The difficulty of this site lay in its mixture of charge and grease. The target, a four-helix bundle protein from bacteria, offered the binder a helical surface on which lysines and arginine (K16, R17, K27, K99) lay among glutamates (E24, E105, E106), with hydrophobic residues (L20, L28, I98, P102, L103) between them. A binder had to cover the apolar patches without leaving the charged groups unanswered.

Target: MIYNLHMSETKESLEKRLKLFCFEIVKLTRSLPKTEENKIFGRQIIRSASSIGANYAEAVYGQTRQEFLHCMSISRKETNETLYWLEMILFVNPGYNIKINPLLEENKQILKIFISSIKTIHKNNSK

The starting binder was a nanobody, numbered here sequentially along its chain.

Starting binder: QVQLVESGGGLVQPGRSLRLSCAASGYSISDYAMAWYRQAPGKQRELVASILASGSAGYADSVKGRFTISRDNGKNTVYLQMNSLKPEDTAVYYCNVMFGDYWGQGTQVTVSS

Predicted starting complex, target first:
């Protein structure tokens, strides 16, 4: 199974990284001006960011390759959606670029991790 | 109780480099996003650079390419490497948790010929 190919400390490291990413997103949303768009975007990004880690945690405990792939694909999708909401929040809060930029970079790195992992699973399936 | 102590400032000529340090005590910074701010006389404090627990970093446009923020969680310390310093970089530099409201004394950086 794919999760058996990863070191246990690597899986725990990514789980923690995803939780910390979500915590910084929550802190960002708390810091925003209380506008209607910030309330709406804030609710959306908290949902999507928290779902990244929740689905990854489910993937880690999956019993089959198909279960693992399914949960990883959801995490990837939620990671991409979170990137969209960060860009929207930046667009309507241009003075927040310095605070948001490191979150954008982390989001892109997390996305690369999921894309690469899913690609590896597909390669192994075709063989 | 919780302290962040900045150091490494000084008087330097334009084009030179400085490395600032921020030592934390009373809590571990390893799980927190950290940031460097600066405040020039008569101006508001502004965010200069930030770094997540993962090491992902962001920079103000005015310092991008010249400054590098880094962290050493084992030493509970955050750094700001400042290259190609300009007179416009003259300020008191502070470190903090990102989104934090505690402020120490800072460290003075003066860039003058």
């Amino acid at each position: 199974m794919i999760y058996n190919l990863h070191m246990s400390e690597t899986k725990e490291s990514l789980e923690k990284r995803l939780k910390l990413f979500c915590f910084e997103i929550v802190k960002l949303t708390r810091s925003l001006p209380k506008t209607e768009e910030n309330k709406i975007f804030g609710r959306q990004i908290i949902r999507s960011a928290s779902s990244i880690g929740a689905n990854y945690a489910e993937a880690v405990y999956g019993q089959t390759r198909q279960e693992f792939l399914h949960c990883m694909s959801i995490s990837r999708k939620e990671t991409n959606e979170t990137l969209y909401w960060l860009e929207m929040i930046l667009f309507v809060n241009p003075g927040y670029n310095i605070k948001i930029n490191p979150l954008l970079e982390e989001n892109k790195q997390i996305l690369k991790i999921f894309i690469s992992s899913i690609k590896t699973i597909h390669k192994n399936n075709s063989k | 109780q919780v302290q962040l102590v900045e150091s490494g400032g000084g008087l330097v000529q334009p084009g030179r480099s400085l490395r600032l340090s921020c030592a934390a005590s009373g809590y571990s910074i390893s799980d927190y996003a950290m940031a460097w701010y600066r405040q020039a006389p008569g101006k508001q404090r502004e965010l200069v650079a930030s770094i997540l627990a993962s090491g992902s970093a962001g920079y103000a446009d005015s310092v991008k390419g010249r400054f590098t923020i880094s962290r050493d969680n084992g030493k509970n310390t955050v750094y700001l490497q400042m290259n190609s310093l300009k007179p416009e970089d003259t300020a008191v530099y502070y470190c903090n948790v990102m989104f934090g409201d505690y402020w120490g004394q800072g460290t003075q950086v003066t860039v003058s010929s």

In its modelled complex, D31 in CDR1 formed a salt bridge with target K16 and packed against L20, while the backbone of A33 hydrogen-bonded to E24. In CDR2, L52 lay against P102, L103 and E106, and S54 and S56 both hydrogen-bonded to E106. Framework residues L47 and A60 rested on I98, L47 also touching K99. In CDR3, F99 covered K27, L28, S31 and K99. All structures and binding effects described here were computed; none of these proteins was made or tested.

The first candidate carried the replacement D31M in CDR1. Judged against the baseline, its predicted hold on the target was much looser. Aspartate had paired with K16 and touched L20; methionine kept only a packing contact with K16. An uncharged, apolar side chain cannot form a salt bridge, which probably accounts for much of the loss. D31 was retained.

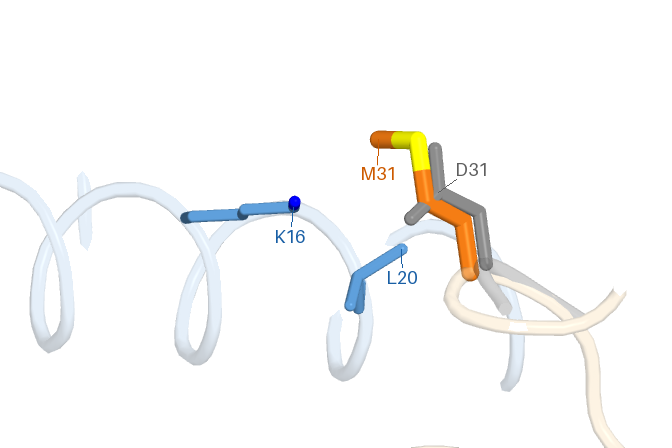
The D31M replacement, with the old side chain in gray, the new one in orange and target residues K16 and L20 in blue. These views use one predicted model apiece and draw its polar contacts as dashes; some don't hold up in repeat predictions, and the text doesn't count them.

The next replacement was F99Y, in CDR3. With it applied to the binder, binding was predicted to go up. Tyrosine packed on the same target residues as phenylalanine had, K27, L28, S31 and K99, and neighboring M98 now touched K99. The added hydroxyl perhaps suited these partly polar surroundings while the aromatic ring was preserved. Y99 entered the baseline.

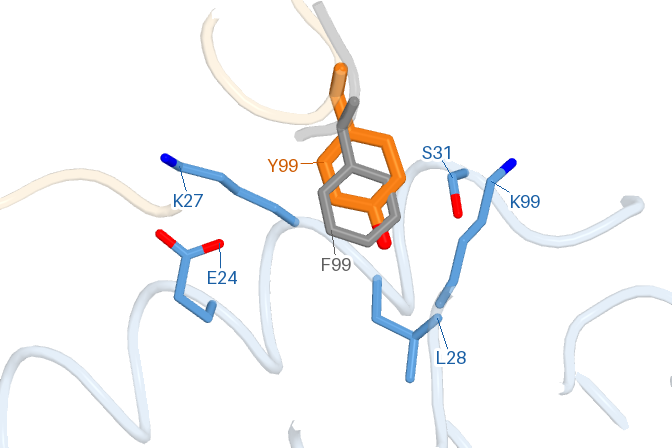
The F99Y replacement beside target residues E24, K27, L28, S31 and K99.

Position 31 was then revisited with D31G. The change seemed, by prediction, to hurt. The salt bridge with K16 disappeared, glycine made only marginal contact with L20, and Y99 no longer packed on L28. Having no side chain, glycine could not replace the lost polar interaction. The contacts did not explain why this loss was smaller than that predicted for methionine. D31 stayed.

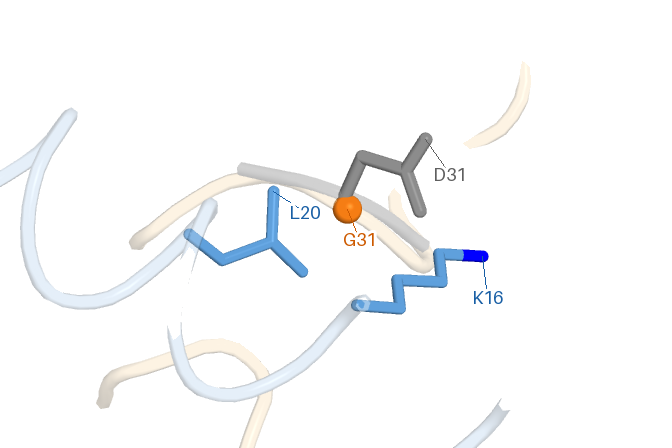
The D31G replacement, shown with target residues K16 and L20.

L52E placed a carboxylate in the middle of CDR2. Judged against the baseline, the variant's modelled hold on the target was much looser. Leucine had packed on P102, L103 and E106; for glutamate, the model could not settle on a reliable placement. A negative charge was probably ill suited to a largely apolar pocket bordered by E106. The baseline kept L52.

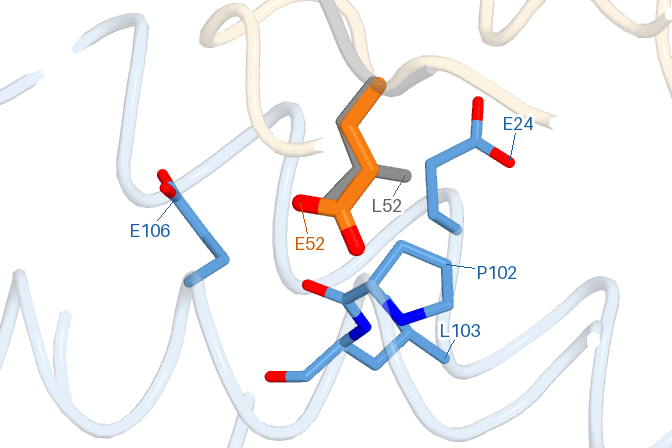
The L52E variant laid onto the earlier design's pose, with target residues E24, P102, L103 and E106.

G58F introduced a large aromatic group near the end of CDR2. With this replacement, binding was predicted to go down sharply. Glycine had only grazed I98 and P102, and the phenylalanine variant gave no dependable complex from which new contacts could be read. The likeliest explanation was bulk, since the glycine sat close to the target surface. G58 was kept.

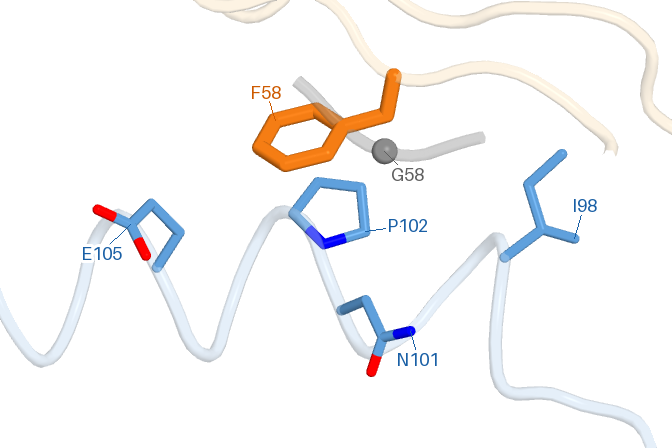
The G58F replacement near target residues I98, N101, P102 and E105.

L52G removed the side chain at position 52 altogether. The change seemed, in the predictions, to hurt badly. Leucine's packing on P102, L103 and E106 had no counterpart in glycine, and the predicted arrangement was again too uncertain to interpret. The loss of apolar surface offered a plausible reason. L52 remained.

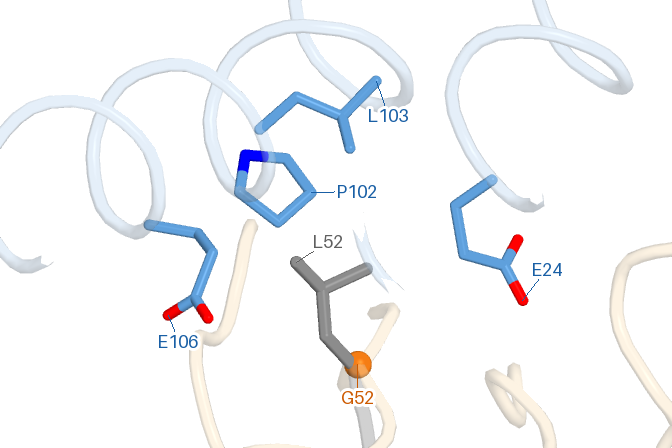
The L52G variant laid onto the earlier design's pose, with target residues E24, P102, L103 and E106.

G58V tried a smaller, branched hydrophobic group in place of the glycine. Judged against the baseline, this variant's expected hold on the target was much looser. The slight contacts of G58 with I98 and P102 gave way to a complex that could not be modelled with assurance. Even moderate bulk may have been too much here, despite the apolar neighbors. G58 was retained.

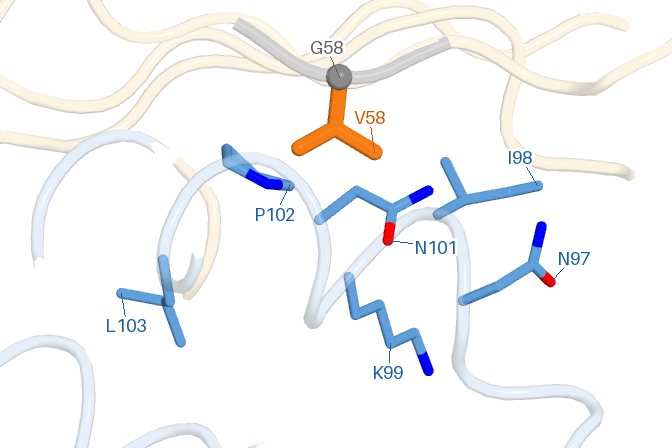
The G58V variant laid onto the earlier design's pose, with target residues N97, I98, K99, N101, P102 and L103.

L52N exchanged leucine for a polar side chain of similar size. With it applied to the binder, binding was predicted to go down sharply. No trustworthy position emerged for asparagine against P102, L103 and E106, where leucine had packed. An amide is a poor substitute for a hydrocarbon side chain against proline and leucine, which probably contributed. The baseline did not change.

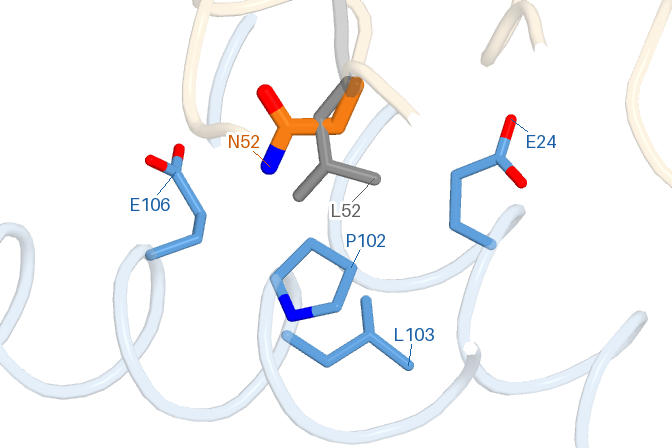
The L52N variant laid onto the earlier design's pose, with target residues E24, P102, L103 and E106.

A53I enlarged the residue next to L52. The change seemed, by prediction, to hurt badly. A53 had made only light contact with L20, and the isoleucine variant returned no well-defined binding arrangement. The extra volume may not have fitted between the loop and the helix. A53 was kept.

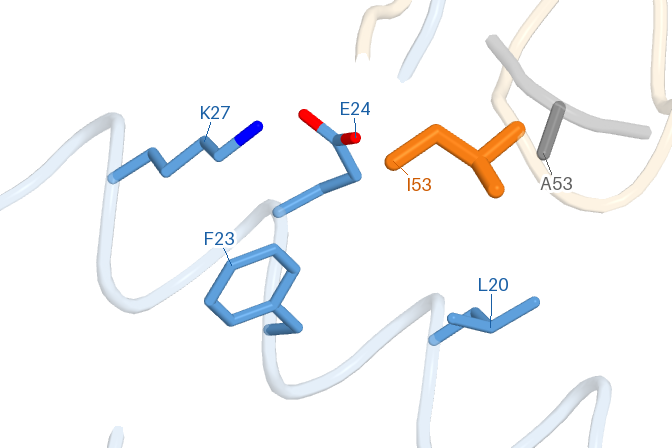
The A53I replacement near target residues L20, F23, E24 and K27.

G58S was the most conservative replacement tried at position 58, adding a small hydroxyl-bearing side chain. Judged against the baseline, its computed hold on the target was much looser. Glycine's faint contacts with I98 and P102 were not replaced by any that could be read with confidence. Since serine is so small, the position seemed to tolerate hardly any side chain. G58 stayed.

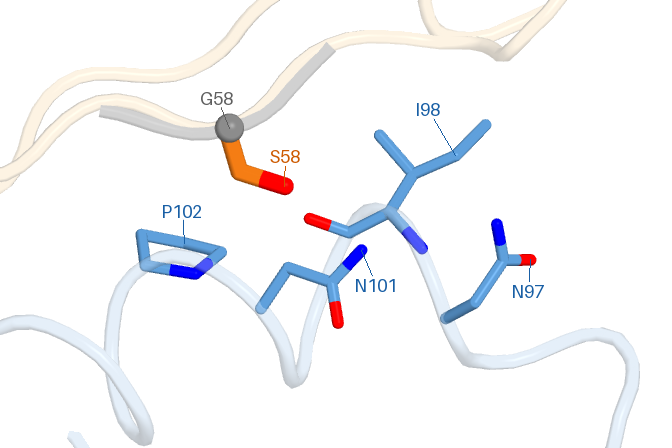
The G58S variant laid onto the earlier design's pose, with target residues N97, I98, N101 and P102.

L52F kept position 52 hydrophobic but made it larger and aromatic. With this replacement, binding was predicted to go down sharply. Phenylalanine retained the contacts with P102, L103 and E106 and added E24, while S54 newly packed on R17. Elsewhere, however, D31 lost its packing on L20, L47 its contact with K99, and S56 its contact with E105. The larger ring perhaps gained local contact at the expense of the surrounding interface. L52 was retained.

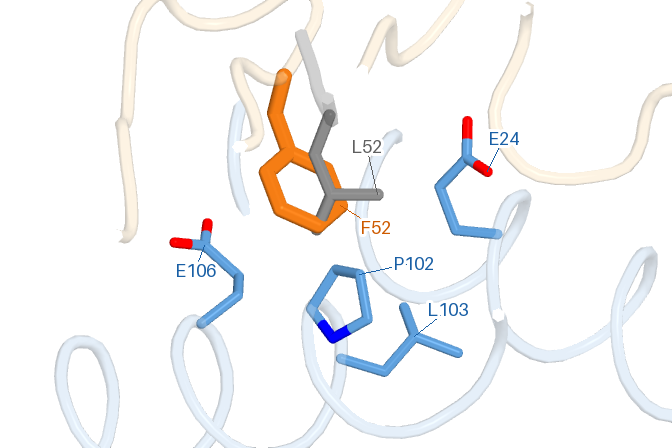
The L52F replacement with target residues E24, P102, L103 and E106.

Y32D replaced a CDR1 tyrosine with aspartate. The change seemed, in the predictions, to help. Tyrosine had only brushed E24; aspartate touched E24 and K27, also lightly. Attraction to the positive charge of K27 may have contributed, but contacts this slight did not really explain the gain. D32 joined Y99 in the baseline.

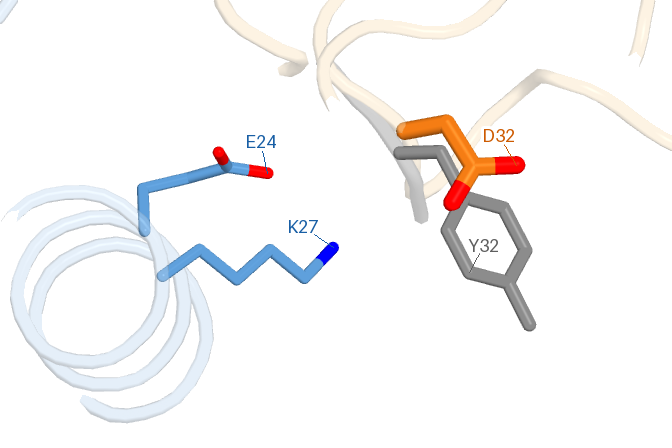
The Y32D replacement beside target residues E24 and K27.

A53L tested a different large hydrophobic residue at position 53. Judged against the baseline, the variant's predicted hold on the target was much looser. Leucine packed on L20 and E24, and its backbone hydrogen-bonded to E24, but the whole binder shifted. D31 lost its salt bridge with K16 and its packing on L20, and A33 lost its backbone hydrogen bond to E24. New contacts, including a hydrogen bond from Y99 to the backbone of K99, evidently did not compensate. The added bulk probably forced the shift. A53 remained.

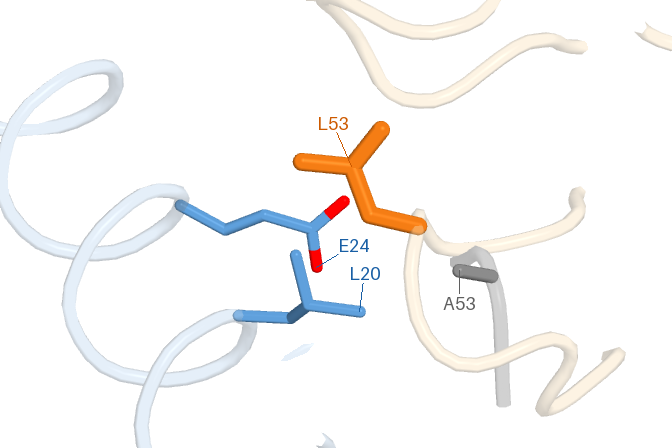
The A53L replacement with target residues L20 and E24.

S50K put a long, positively charged side chain at the start of CDR2. With it applied to the binder, binding was predicted to go down sharply. The serine side chain had hydrogen-bonded to the backbone of I98; lysine yielded no placement firm enough to analyze. Its length and charge were probably unsuited to a spot occupied by a small polar group. S50 was kept.

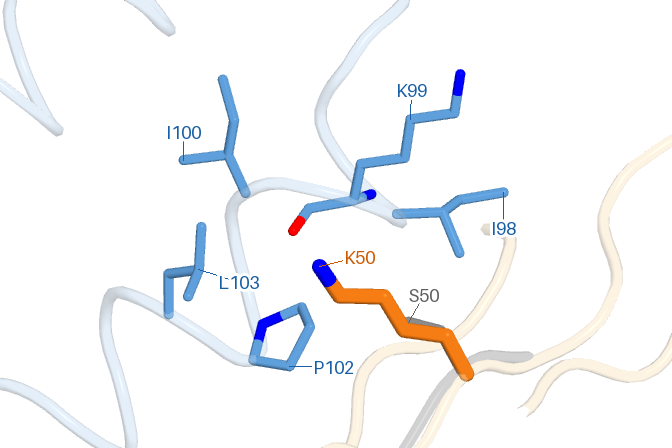
The S50K variant laid onto the earlier design's pose, with target residues I98, K99, I100, P102 and L103.

Y99I removed the aromatic ring from position 99. The change seemed, by prediction, to hurt badly. In the current baseline Y99 packed on K27, S31 and K99, and the isoleucine variant settled into no convincing complex. Isoleucine is hydrophobic but lacks the broad, flat face of an aromatic ring, which may have mattered beside the lysines. Y99 stayed.

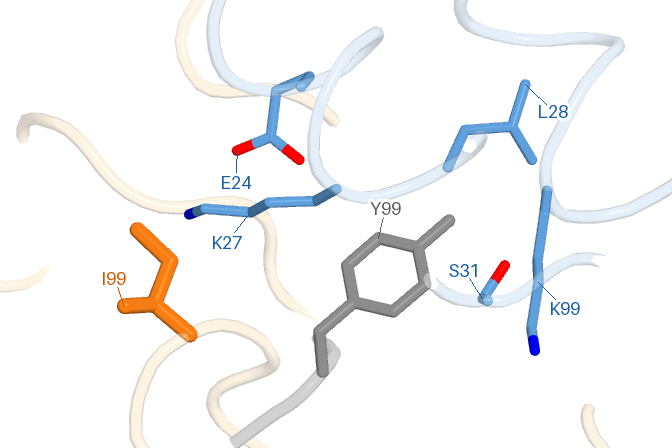
The Y99I variant laid onto the earlier design's pose, with target residues E24, K27, L28, S31 and K99.

S56M exchanged a small polar residue in CDR2 for a long, flexible hydrophobic one. Judged against the baseline, its modelled hold on the target was firmer. Serine had packed on E105 and E106 and hydrogen-bonded to E106. Methionine gave up that hydrogen bond but packed on P102 and Q109 as well as both glutamates. The broader apolar contact probably outweighed the lost polar one. M56 was carried forward with Y99 and D32.

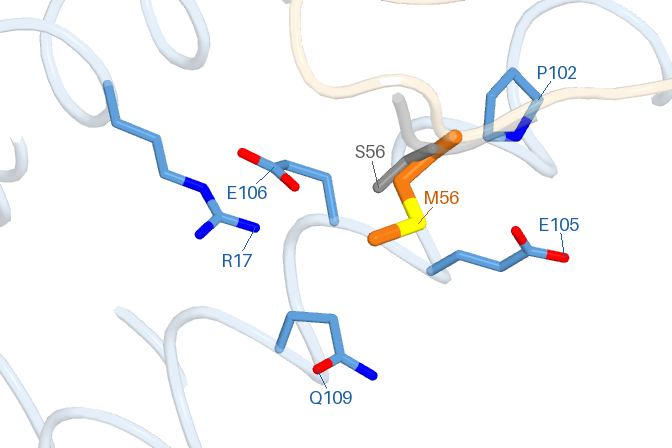
The S56M replacement with target residues R17, P102, E105, E106 and Q109.

M98I altered the CDR3 residue preceding Y99. With this replacement, binding was predicted to go down sharply. Methionine had packed on K99, whereas no credible pose was obtained with isoleucine. Isoleucine is comparably hydrophobic, so the difference may have lain in its shorter, branched shape, though one contact with K99 hardly explained so large a loss. M98 was retained.

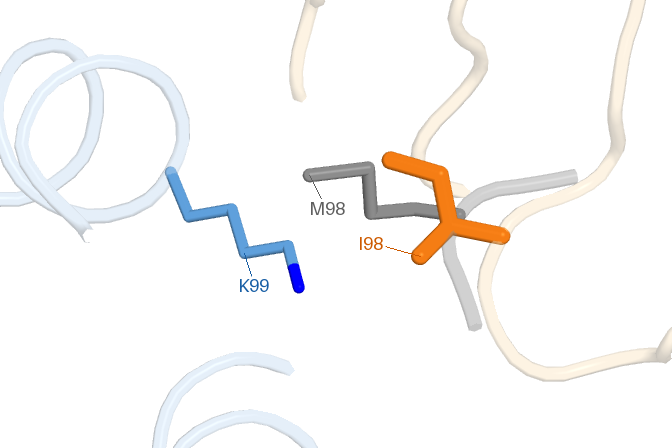
The M98I variant laid onto the earlier design's pose, with target residue K99.

S54T added a methyl group to a CDR2 serine. The change seemed, in the predictions, to do almost nothing. Threonine preserved the hydrogen bond to E106 and also packed on R17 and E106. Keeping the hydroxyl probably preserved the main interaction, with the extra packing adding little. S54 stayed in the baseline.

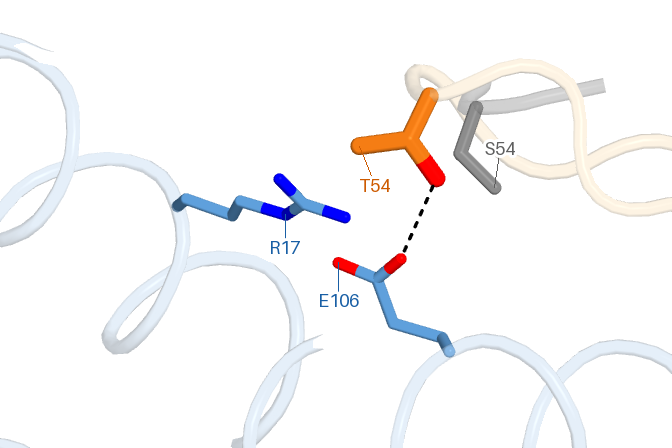
The S54T replacement beside target residues R17 and E106.

D31N removed the charge at position 31 while leaving a polar side chain of similar size. Judged against the baseline, the variant's predicted hold on the target was neither clearly firmer nor looser. Asparagine replaced the salt bridge to K16 with a hydrogen bond and still packed on L20. A polar partner for K16 therefore seemed to matter more than a full negative charge. D31 was kept.

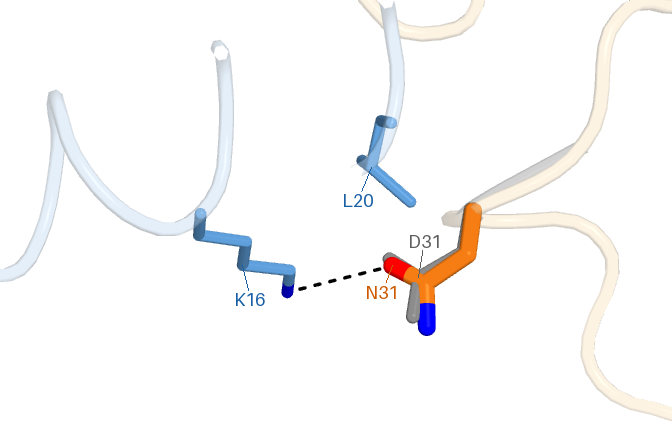
The D31N replacement with target residues K16 and L20.

The best design overall thus combined F99Y, Y32D and S56M, and its binding was predicted to be far stronger than that of the starting nanobody.

Final binder: QVQLVESGGGLVQPGRSLRLSCAASGYSISDDAMAWYRQAPGKQRELVASILASGMAGYADSVKGRFTISRDNGKNTVYLQMNSLKPEDTAVYYCNVMYGDYWGQGTQVTVSS

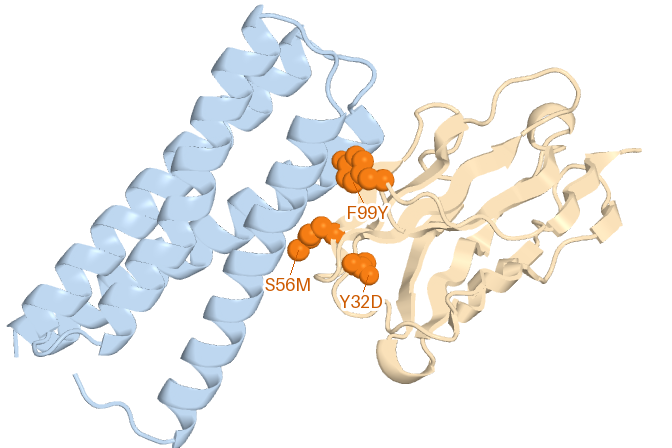
The whole final complex, with the target in pale blue, the binder in pale orange and the side chains that differ from the start as orange spheres.

Taken together, the predictions favored a binder that met this target with a compact hydrophobic center and polar groups at selected charged residues. At position 52, leucine was preferred against P102, L103 and E106: glutamate, asparagine and glycine lacked its apolar bulk, and phenylalanine appeared to disturb the neighboring contacts. Position 99 called for an aromatic residue beside K27, S31 and K99, with tyrosine favored over phenylalanine and isoleucine a poor substitute. Position 56 gained from methionine, which reached across P102, E105, E106 and Q109.

Polar contacts mattered at position 31, where aspartate and asparagine served K16 about equally well, while glycine and especially methionine did not. At position 54, serine and threonine were nearly interchangeable, both hydrogen-bonding to E106. Serine at position 50 was preferred to lysine, and methionine at position 98 to isoleucine, although each rested on a single comparison. Aspartate at position 32 was favored for reasons the contacts left unclear.

The predictions advised most strongly against added bulk at positions 53 and 58: alanine was preferred to isoleucine or leucine at the first, and glycine to serine, valine or phenylalanine at the second. The contacts of A33, L47 and A60 looked useful, but no replacements were tried there, so their importance remained an inference from the modelled structure.